The target was a pyridine nucleotide-disulphide oxidoreductase dimerisation domain-containing protein from Actinomycetes.

Target sequence: MFTTPELGRVGLSETEALHAGYGIRIATMPVSAIPRARTVGQLDGAWKAVVERGTDRILGAALHGRGSSEVIAVIHMAMLGDVPYQQLRDAVITHPTMAEGLQLLFSDAFLAP

Starting antibody Fv, each chain numbered sequentially: VH: QVQLVQSGAEVKKPGSSVKVSCKASGGSLSFQFLSWVRQAPGQGLEWMGWILPILGIRNYAQKFQGRVIITADESSNTAYMELNSLKSEDTAVYYCAKITFIEDDDRSGHITRFLAIWGQGTMVTVSS VL: DIVLTQTPLSLPVSLGDQASISCRSSQSLVRFDGNTNLHWYLQKPGQSPKLLIYKVSNRFSGVPDRFSGSGSGTDFTLKISRVEAEDLGVYFCSQVKMFLKYTFGAGTKLELK

The predicted pose of the binder on its target:
């Protein structure tokens, strides 16, 4: 890809979640933090997710970067199942960049308290 | 349209295990929530659990926690339900069923979730 | 687990009668977003269940308009305005409030007197 990075979005933004009255935690991670992305030279973009306090379910996500549409589909399925973020963090996924990215995004390194 | 075809009937002894397969055609199971539901003869429906294969995520009904293992093999497009430590009351027809999602078009943003696509069922008989 | 209690368990009718089946939930089925995934299925002998009514009151494709659903919160009703021979069988209510965890009522057998 030699154009702007892919953009994928599902659910509520941070602002929308706050306006709806949710207590939230924000995960924000640059794509360059993913080891597989560095190996293949795909360094542009960032991933952001909105997590609800108490239930730990995902309220929304916005992903910029190569392959983001595929990861968005995975996050969307987790949201449909009301799956807590920990299950995405700990999921065993055969797609290595997606697995590394989701593990990192929802880790203590990128998911703010 | 996804179609679900299950393995054949089984007769098992108490204390043993059974593994029922559910093969999908007409579409991939990878991004589908696949549920297992059983029905004892003359009885109602009991939801057992589901799997989302792409993530390997599972959710089980409390009654079956510790006895049921739901798995999927994406390469063969097949899901499995294994029930351990069988008892006579586990005699039932076991169904796999796909969860269907419909988005309301009335601006509510609601997504309806129901079981619309079912396998043909697998009779499992547990007898001594 | 959310428990659904159906009444009656057996409903003998003559063809042409009106039939009414109750489903009561042990807790409110209203999700955080206001959605209520209370559904009704019909199962005929030797067949898998077939969806009749979804989201309390919406008829599934191909379901005759003599079937109607109503209710809110914890109390729900399925009505058949004029019972026909093809309506005989066992009716189940089901819920899926959170986590795609389904439960079913015990069933109501609609049968000829």
């Amino acid at each position: 890809m030699f154009t702007t990075p892919e953009l994928g979005r599902v659910g509520l933004s941070e602002t929308e979640a706050l306006h709806a009255g949710y207590g939230i935690r924000i995960a924000t991670m640059p794509v360059s933090a993913i080891p597989r992305a560095r190996t293949v030279g795909q360094l542009d973009g960032a991933w952001k997710a909105v997590v609800e306090r108490g239930t730990d379910r995902i309220l929304g996500a916005a992903l910029h970067g190569r392959g983001s549409s595929e990861v968005i589909a995975v996050i969307h399925m987790a949201m449909l199942g009301d799956v807590p973020y920990q299950q995405l963090r700990d999921a065993v996924i055969t797609h290595p960049t997606m697995a590394e990215g989701l593990q990192l995004l929802f880790s203590d390194a990128f998911l703010a308290p | 349209q996804v179609q679900l075809v299950q393995s054949g009937a089984e007769v098992k002894k108490p204390g043993s295990s059974v593994k029922v397969s559910c093969k999908a055609s007409g579409g991939s199971l990878s991004f589908q929530f696949l549920s297992w539901v059983r029905q004892a003869p003359g009885q109602g429906l009991e939801w057992m659990g589901w799997i989302l294969p792409i993530l390997g995520i599972r959710n089980y009904a409390q009654k079956f926690q510790g006895r049921v293992i739901i798995t999927a093999d994406e390469s063969s497009n097949t899901a499995y339900m294994e029930l351990n430590s069988l008892k006579s009351e586990d005699t039932a027809v076991y169904y796999c069923a796909k969860i269907t999602f419909i988005e309301d078009d009335d601006r509510s943003g609601h997504i309806t979730r129901f079981l619309a696509i079912w396998g043909q069922g697998t009779m499992v008989t547990v007898s001594s | 687990d959310i428990v659904l209690t159906q009444t009656p368990l057996s409903l003998p009718v003559s063809l042409g009668d009106q039939a009414s089946i109750s489903c009561r939930s042990s807790q409110s089925l209203v999700r955080f977003d206001g959605n209520t995934n209370l559904h009704w299925y019909l199962q005929k002998p030797g067949q898998s269940p077939k969806l009749l009514i979804y989201k309390v009151s919406n008829r599934f494709s191909g379901v005759p308009d003599r079937f109607s659903g109503s209710g809110s919160g914890t109390d729900f009703t399925l009505k058949i305005s004029r019972v026909e021979a093809e309506d005989l069988g066992v009716y189940f209510c089901s819920q899926v409030k959170m986590f795609l965890k389904y439960t079913f009522g015990a069933g109501t057998k609609l049968e000829l007197k």

All structures and binding outcomes below were predicted from modeled complexes, and none was measured.

## Variant 1: VH F101V/VL R31N

VH Phe101, in CDR-H3, had packed against the target's helical Leu80, and VL Arg31, in CDR-L1, had formed a salt bridge with the target's loop residue Asp82. The binder carrying both mutations was computed to bind far less well than the starting design and had no reliable pose. Valine's shorter reach and asparagine's lack of charge were both plausible causes.

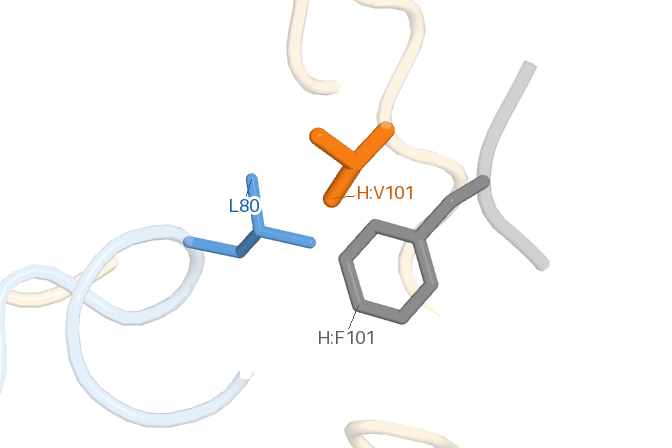
VH F101V is shown beside target Leu80, with the old side chain gray, the new one orange and target residues blue. These views use one predicted model apiece and draw its polar contacts as dashes; a bond that most other predictions lack is treated as absent in the text.

## Variant 2: VH I54L/VL F99N

VH Ile54, in CDR-H2, had grazed target Val74 and Ile93. VL Phe99, in CDR-L3, had packed on target Asp82 and made a backbone hydrogen bond to it. This variant was predicted to bind about as tightly as the starting design, which remained the working design.

Leu54 brushed target Met77, and VH Phe31 lost contact with Val74. Asn99 gave up the packing but kept the hydrogen bond, suggesting that the ring was dispensable.

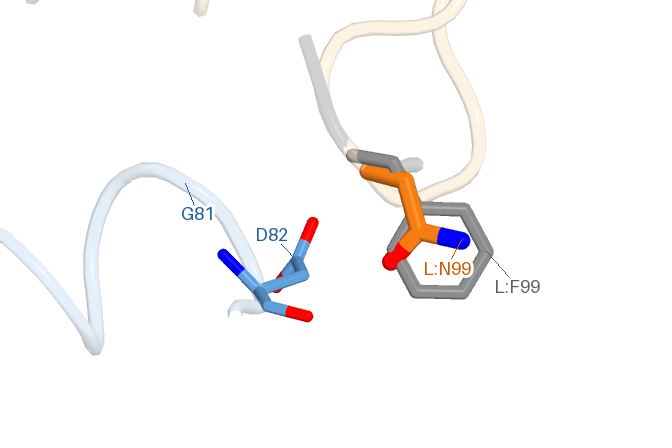
VL F99N is shown with target Gly81 and Asp82.

## Variant 3: VH I54Y/F101K

These mutations replaced VH Ile54, lightly touching target Val74 and Ile93, and VH Phe101, resting on Leu80. The variant was expected to bind much less strongly than the working design, and the model could not place it with confidence. Lysine may have brought an unwelcome charge to a hydrophobic contact, though tyrosine's bulk could also have contributed.

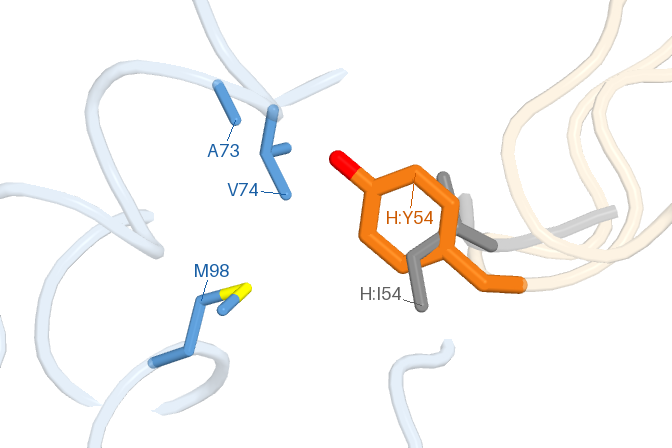
VH I54Y is shown with target Ala73, Val74 and Met98, with the variant laid onto the earlier design's pose.

## Variant 4: VH I57R/R113K

VH Ile57, in CDR-H2, had packed on target Gln87, while VH Arg113, in CDR-H3, had hydrogen-bonded to the backbone of Leu80. Predicted binding was severely impaired relative to the working design, with no dependable pose. Lysine retains arginine's charge but has less reach and different hydrogen-bonding geometry. That difference, or the new charge at position 57, might have been responsible.

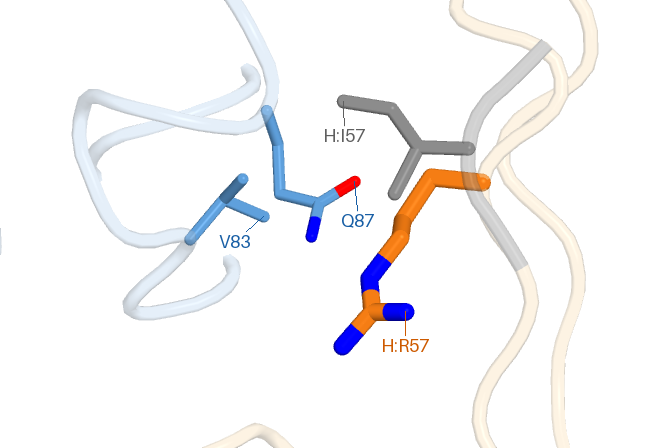
VH I57R is shown with target Val83 and Gln87.

## Variant 5: VH L55G/R113G

Glycine replaced both VH Leu55, nestled among target Val74, Leu88, Ala91 and Ile93, and VH Arg113, bonded to the Leu80 backbone. What followed was a large predicted loss of binding against the working design, and the pose was uncertain. Removing the side chains presumably sacrificed hydrophobic burial and a polar anchor while loosening both loops.

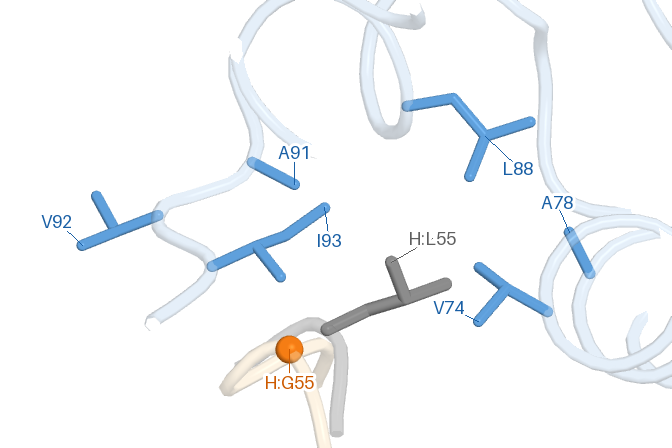
VH L55G is shown with target Val74, Ala78, Leu88, Ala91, Val92 and Ile93, with the variant laid onto the earlier design's pose.

## Variant 6: VH F101V/VL L100I

VH Phe101 had covered target Leu80, and VL Leu100, in CDR-L3, had lain against neighboring Gly81. In the calculation, this binder compared very unfavorably with the working design and found no convincing pose. Every variant lacking Phe101 had fared badly, hinting that the ring mattered. It was never changed alone, however, and isoleucine's branching near the backbone may also have fitted poorly against Gly81.

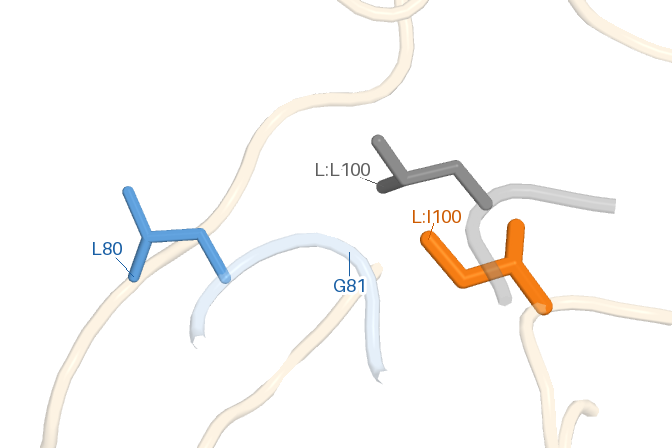
VL L100I is shown with target Leu80 and Gly81.

## Variant 7: VH F31W/R113M

VH Phe31, in CDR-H1, had packed along the target helix at Ala73, Val74 and Met77, and VH Arg113 had bonded to the Leu80 backbone. The variant was expected to bind far less tightly than the working design, and its placement was unresolved. Methionine could not supply arginine's hydrogen bond, and tryptophan may have crowded the helix.

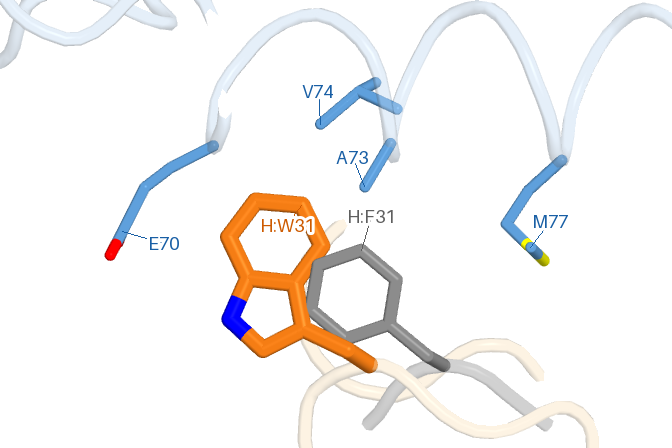
VH F31W is shown with target Glu70, Ala73, Val74 and Met77.

## Variant 8: VH R58T/VL F99N

VH Arg58, in CDR-H2, had only skimmed target Gln87, while VL Phe99 had packed on Asp82 and bonded to it through the backbone. This variant was predicted to bind more strongly and became the working design, carrying both mutations forward.

Thr58 made no lasting target contact. Asn99 kept the backbone bond and added a hydrogen bond to the Asp82 backbone, and VH Ile57 shifted from Gln87 to Val83. A small polar residue may have suited this loop, but F99N had brought no net gain alongside VH I54L, so the credit could not be assigned.

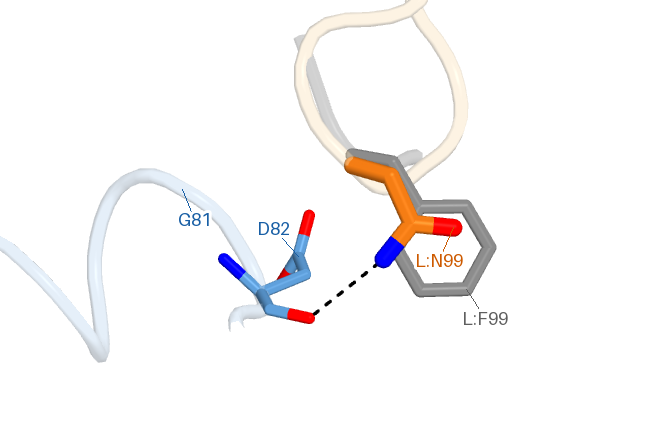
VL F99N is shown with target Gly81 and Asp82.

## Variant 9: VL F32K

VL Phe32, in CDR-L1, had packed against the target's loop residue Arg57. Predicted binding improved with lysine, and the variant became the working design.

Lys32 packed on target Tyr22 and hydrogen-bonded to the Gly21 backbone. Its flexible chain could plausibly lie against the ring while its amine reached a carbonyl. Elsewhere, VH Phe33 gained packing on Val83, VH Ile57 regained Gln87, and VH Glu103 bonded to His76. The benefit belonged to this lone mutation, though some may have come from resettling the interface.

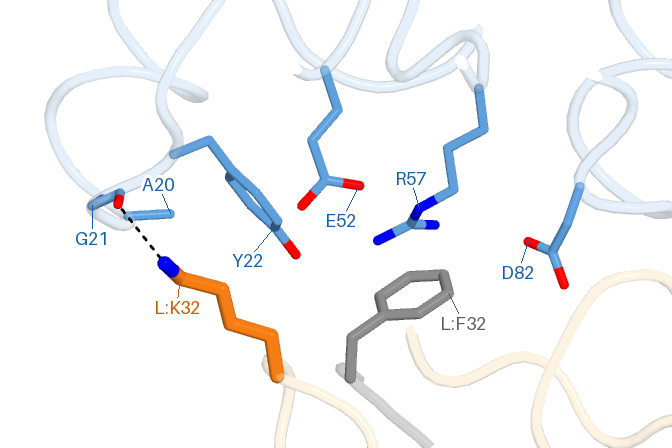
VL F32K is shown with target Ala20, Gly21, Tyr22, Glu52, Arg57 and Asp82.

## Variant 10: VH L55F/VL R31K

VH Leu55 had sat among target Val74, Leu88, Ala91 and Ile93. VL Arg31 had paired with Asp82 while lying near the like-charged target Arg57. The modeled consequence was a steep drop in binding from the working design.

Lys31 preserved both charge interactions. Phe55 kept Val74 and Leu88 but exchanged Ala91 and Ile93 for Val92, His95 and Met98. VH Ile57 gained Ala91, while VH Phe31 lost Ala73 and Val74, and VL Met98 lost Asp82. The larger ring may have displaced the binder, although the lysine could not be ruled out.

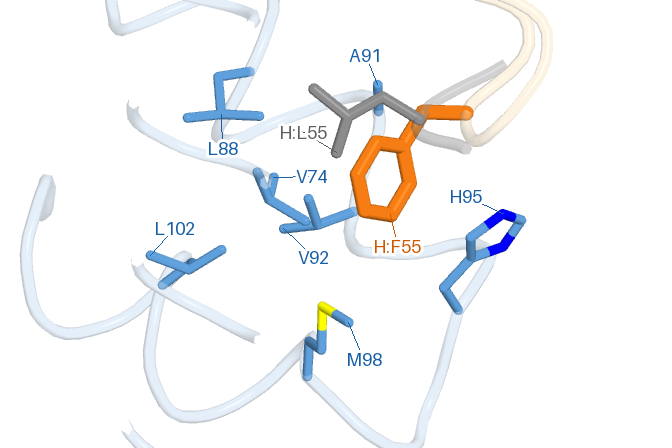
VH L55F is shown with target Val74, Leu88, Ala91, Val92, His95, Met98 and Leu102.

## Variant 11: VH I54F/E103Q

In the working design, VH Ile54 packed on target Val74, and VH Glu103, in CDR-H3, bonded to His76 and packed on Leu80. The computed binding of the double mutant compared unfavorably with that design.

Phe54 still touched Val74, but Gln103 held no consistent contact. VH Phe31 lost Ala73 and Val74, and VH Phe33 lost Val83. The carboxylate may have been the better partner for histidine, or the added ring may have disturbed nearby packing.

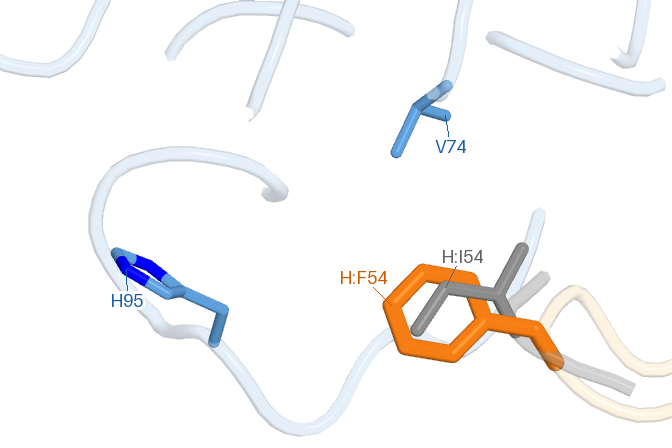
VH I54F is shown with target Val74 and His95.

## Variant 12: VH F31G/R113V

VH Phe31 had covered target Ala73, Val74 and Met77. VH Arg113 by now formed a salt bridge with Asp82 as well as its bond to the Leu80 backbone. The variant was predicted to bind far less tightly than the working design, without a trustworthy pose. Glycine offered no side chain for packing and valine no polar group, so either loss could have mattered.

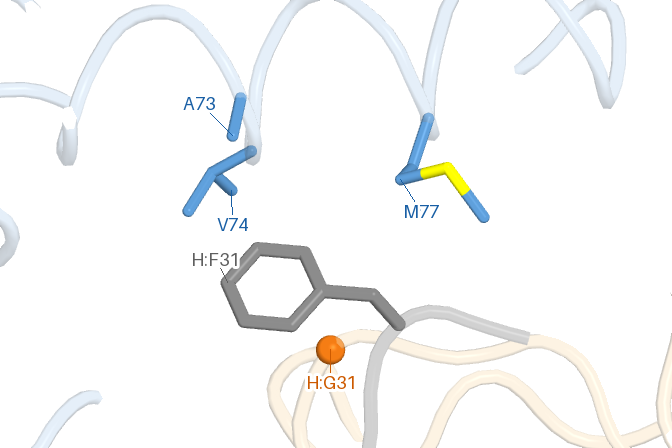
VH F31G is shown with target Ala73, Val74 and Met77.

## Variant 13: VH F31S/VL N99D

These mutations replaced VH Phe31, on target Ala73, Val74 and Met77, and VL Asn99, hydrogen-bonded to Asp82. The variant was expected to bind less strongly than the working design.

Ser31 retained only Met77, and VH Phe33 lost Val83. Asp99 kept its own backbone bond to Asp82 and formed a salt bridge with target Arg57, which VL Arg31 no longer approached. However, it lost the added bond to the Asp82 backbone and placed a negative charge beside that acidic residue. Repulsion, reduced helix packing or both apparently outweighed the new ion pair.

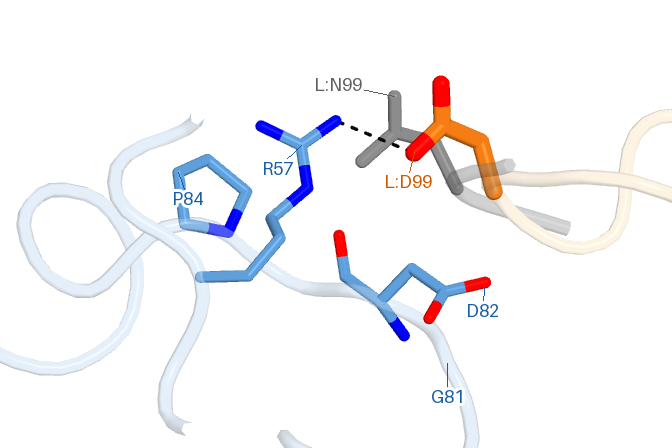
VL N99D is shown with target Arg57, Gly81, Asp82 and Pro84.

## Variant 14: VH L55I/VL K97G

VH Leu55 had contacted target Val74, Leu88, Ala91 and Ile93, while VL Lys97, in CDR-L3, had just brushed Asp82. Modeled binding was improved, and both mutations passed into the working design.

Ile55 kept only Val74 and Ile93, and Gly97 remained marginal at Asp82. VH Ile57 traded Val83 for Ala91, VH Phe101 gained Gly81, and VL Met98 gained Thr55, while VL Asn99 lost its bonds to Asp82 in this comparison. The mixed changes did not clearly explain the gain, though either mutation might have let the loops settle more comfortably.

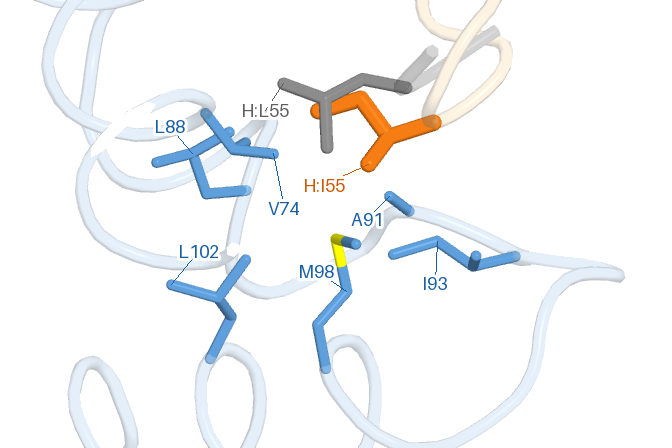
VH L55I is shown with target Val74, Leu88, Ala91, Ile93, Met98 and Leu102.

## Variant 15: VL V96M

VL Val96, in CDR-L3, had made no sustained contact with the target. Replacing it with methionine weakened predicted binding relative to the working design. Met96 made no steady contact either, and VH Ile57 lost Gln87. The contacts explained little, leaving an indirect effect on loop packing as a possibility.

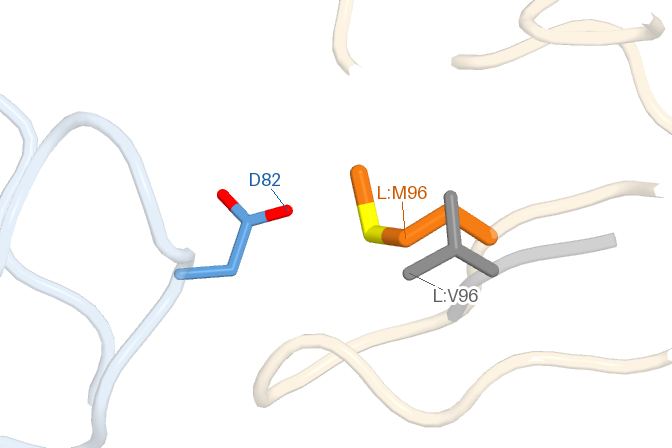
VL V96M is shown with target Asp82.

## The final design

Variant 14 was the best overall, carrying VH L55I/R58T and VL F32K/K97G/F99N. It was predicted to bind far better than the start, with a confidently modeled interface.

Final sequence: VH: QVQLVQSGAEVKKPGSSVKVSCKASGGSLSFQFLSWVRQAPGQGLEWMGWILPIIGITNYAQKFQGRVIITADESSNTAYMELNSLKSEDTAVYYCAKITFIEDDDRSGHITRFLAIWGQGTMVTVSS VL: DIVLTQTPLSLPVSLGDQASISCRSSQSLVRKDGNTNLHWYLQKPGQSPKLLIYKVSNRFSGVPDRFSGSGSGTDFTLKISRVEAEDLGVYFCSQVGMNLKYTFGAGTKLELK

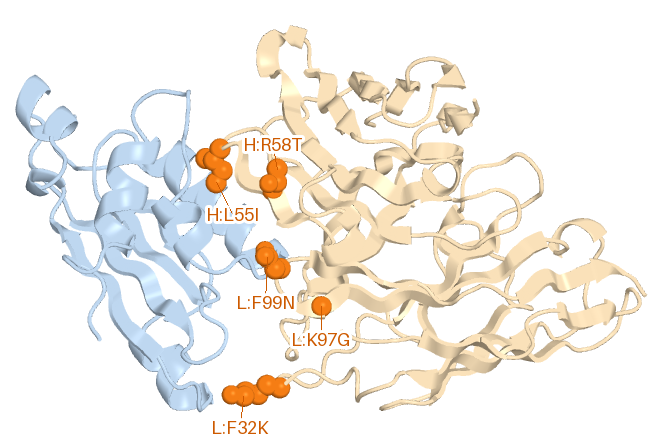
The whole final complex is shown with the target pale blue, the binder pale orange and side chains differing from the start as orange spheres.

## What the predictions favored

The predictions favored hydrophobic coverage of the target helix running through Val74, Met77 and Leu80. In the final model, aromatic VH Phe31, Phe33 and Phe101 supplied it with aliphatic VH Leu52, Ile54 and Ile111. Medium-sized aliphatic residues at VH 55 and 57 suited the adjoining surface around Ile93, Ala91 and Gln87.

Polar partners were favored at the helix end and following loop. VH Arg113 engaged the Leu80 backbone and Asp82, VL Arg31 also paired with Asp82, and VH Glu103 bonded to His76. Neutral VL Asn99 showed a backbone bond to Asp82 in the final model, with VL Leu100 bonded similarly to Gly81. At the edge, VL Lys32 beside target Tyr22 was the only gain isolated to one mutation.

The predictions discouraged replacing VH Phe31, Phe101 or Arg113, putting glycine at VH 55 or rings at VH 54 or 55, neutralizing VH Glu103, and placing an acid at VL 99 beside target Asp82. All these warnings rested on paired mutations. Only methionine at VL 96 was shown to be unfavorable alone, suggesting that residues without direct target contact also needed care.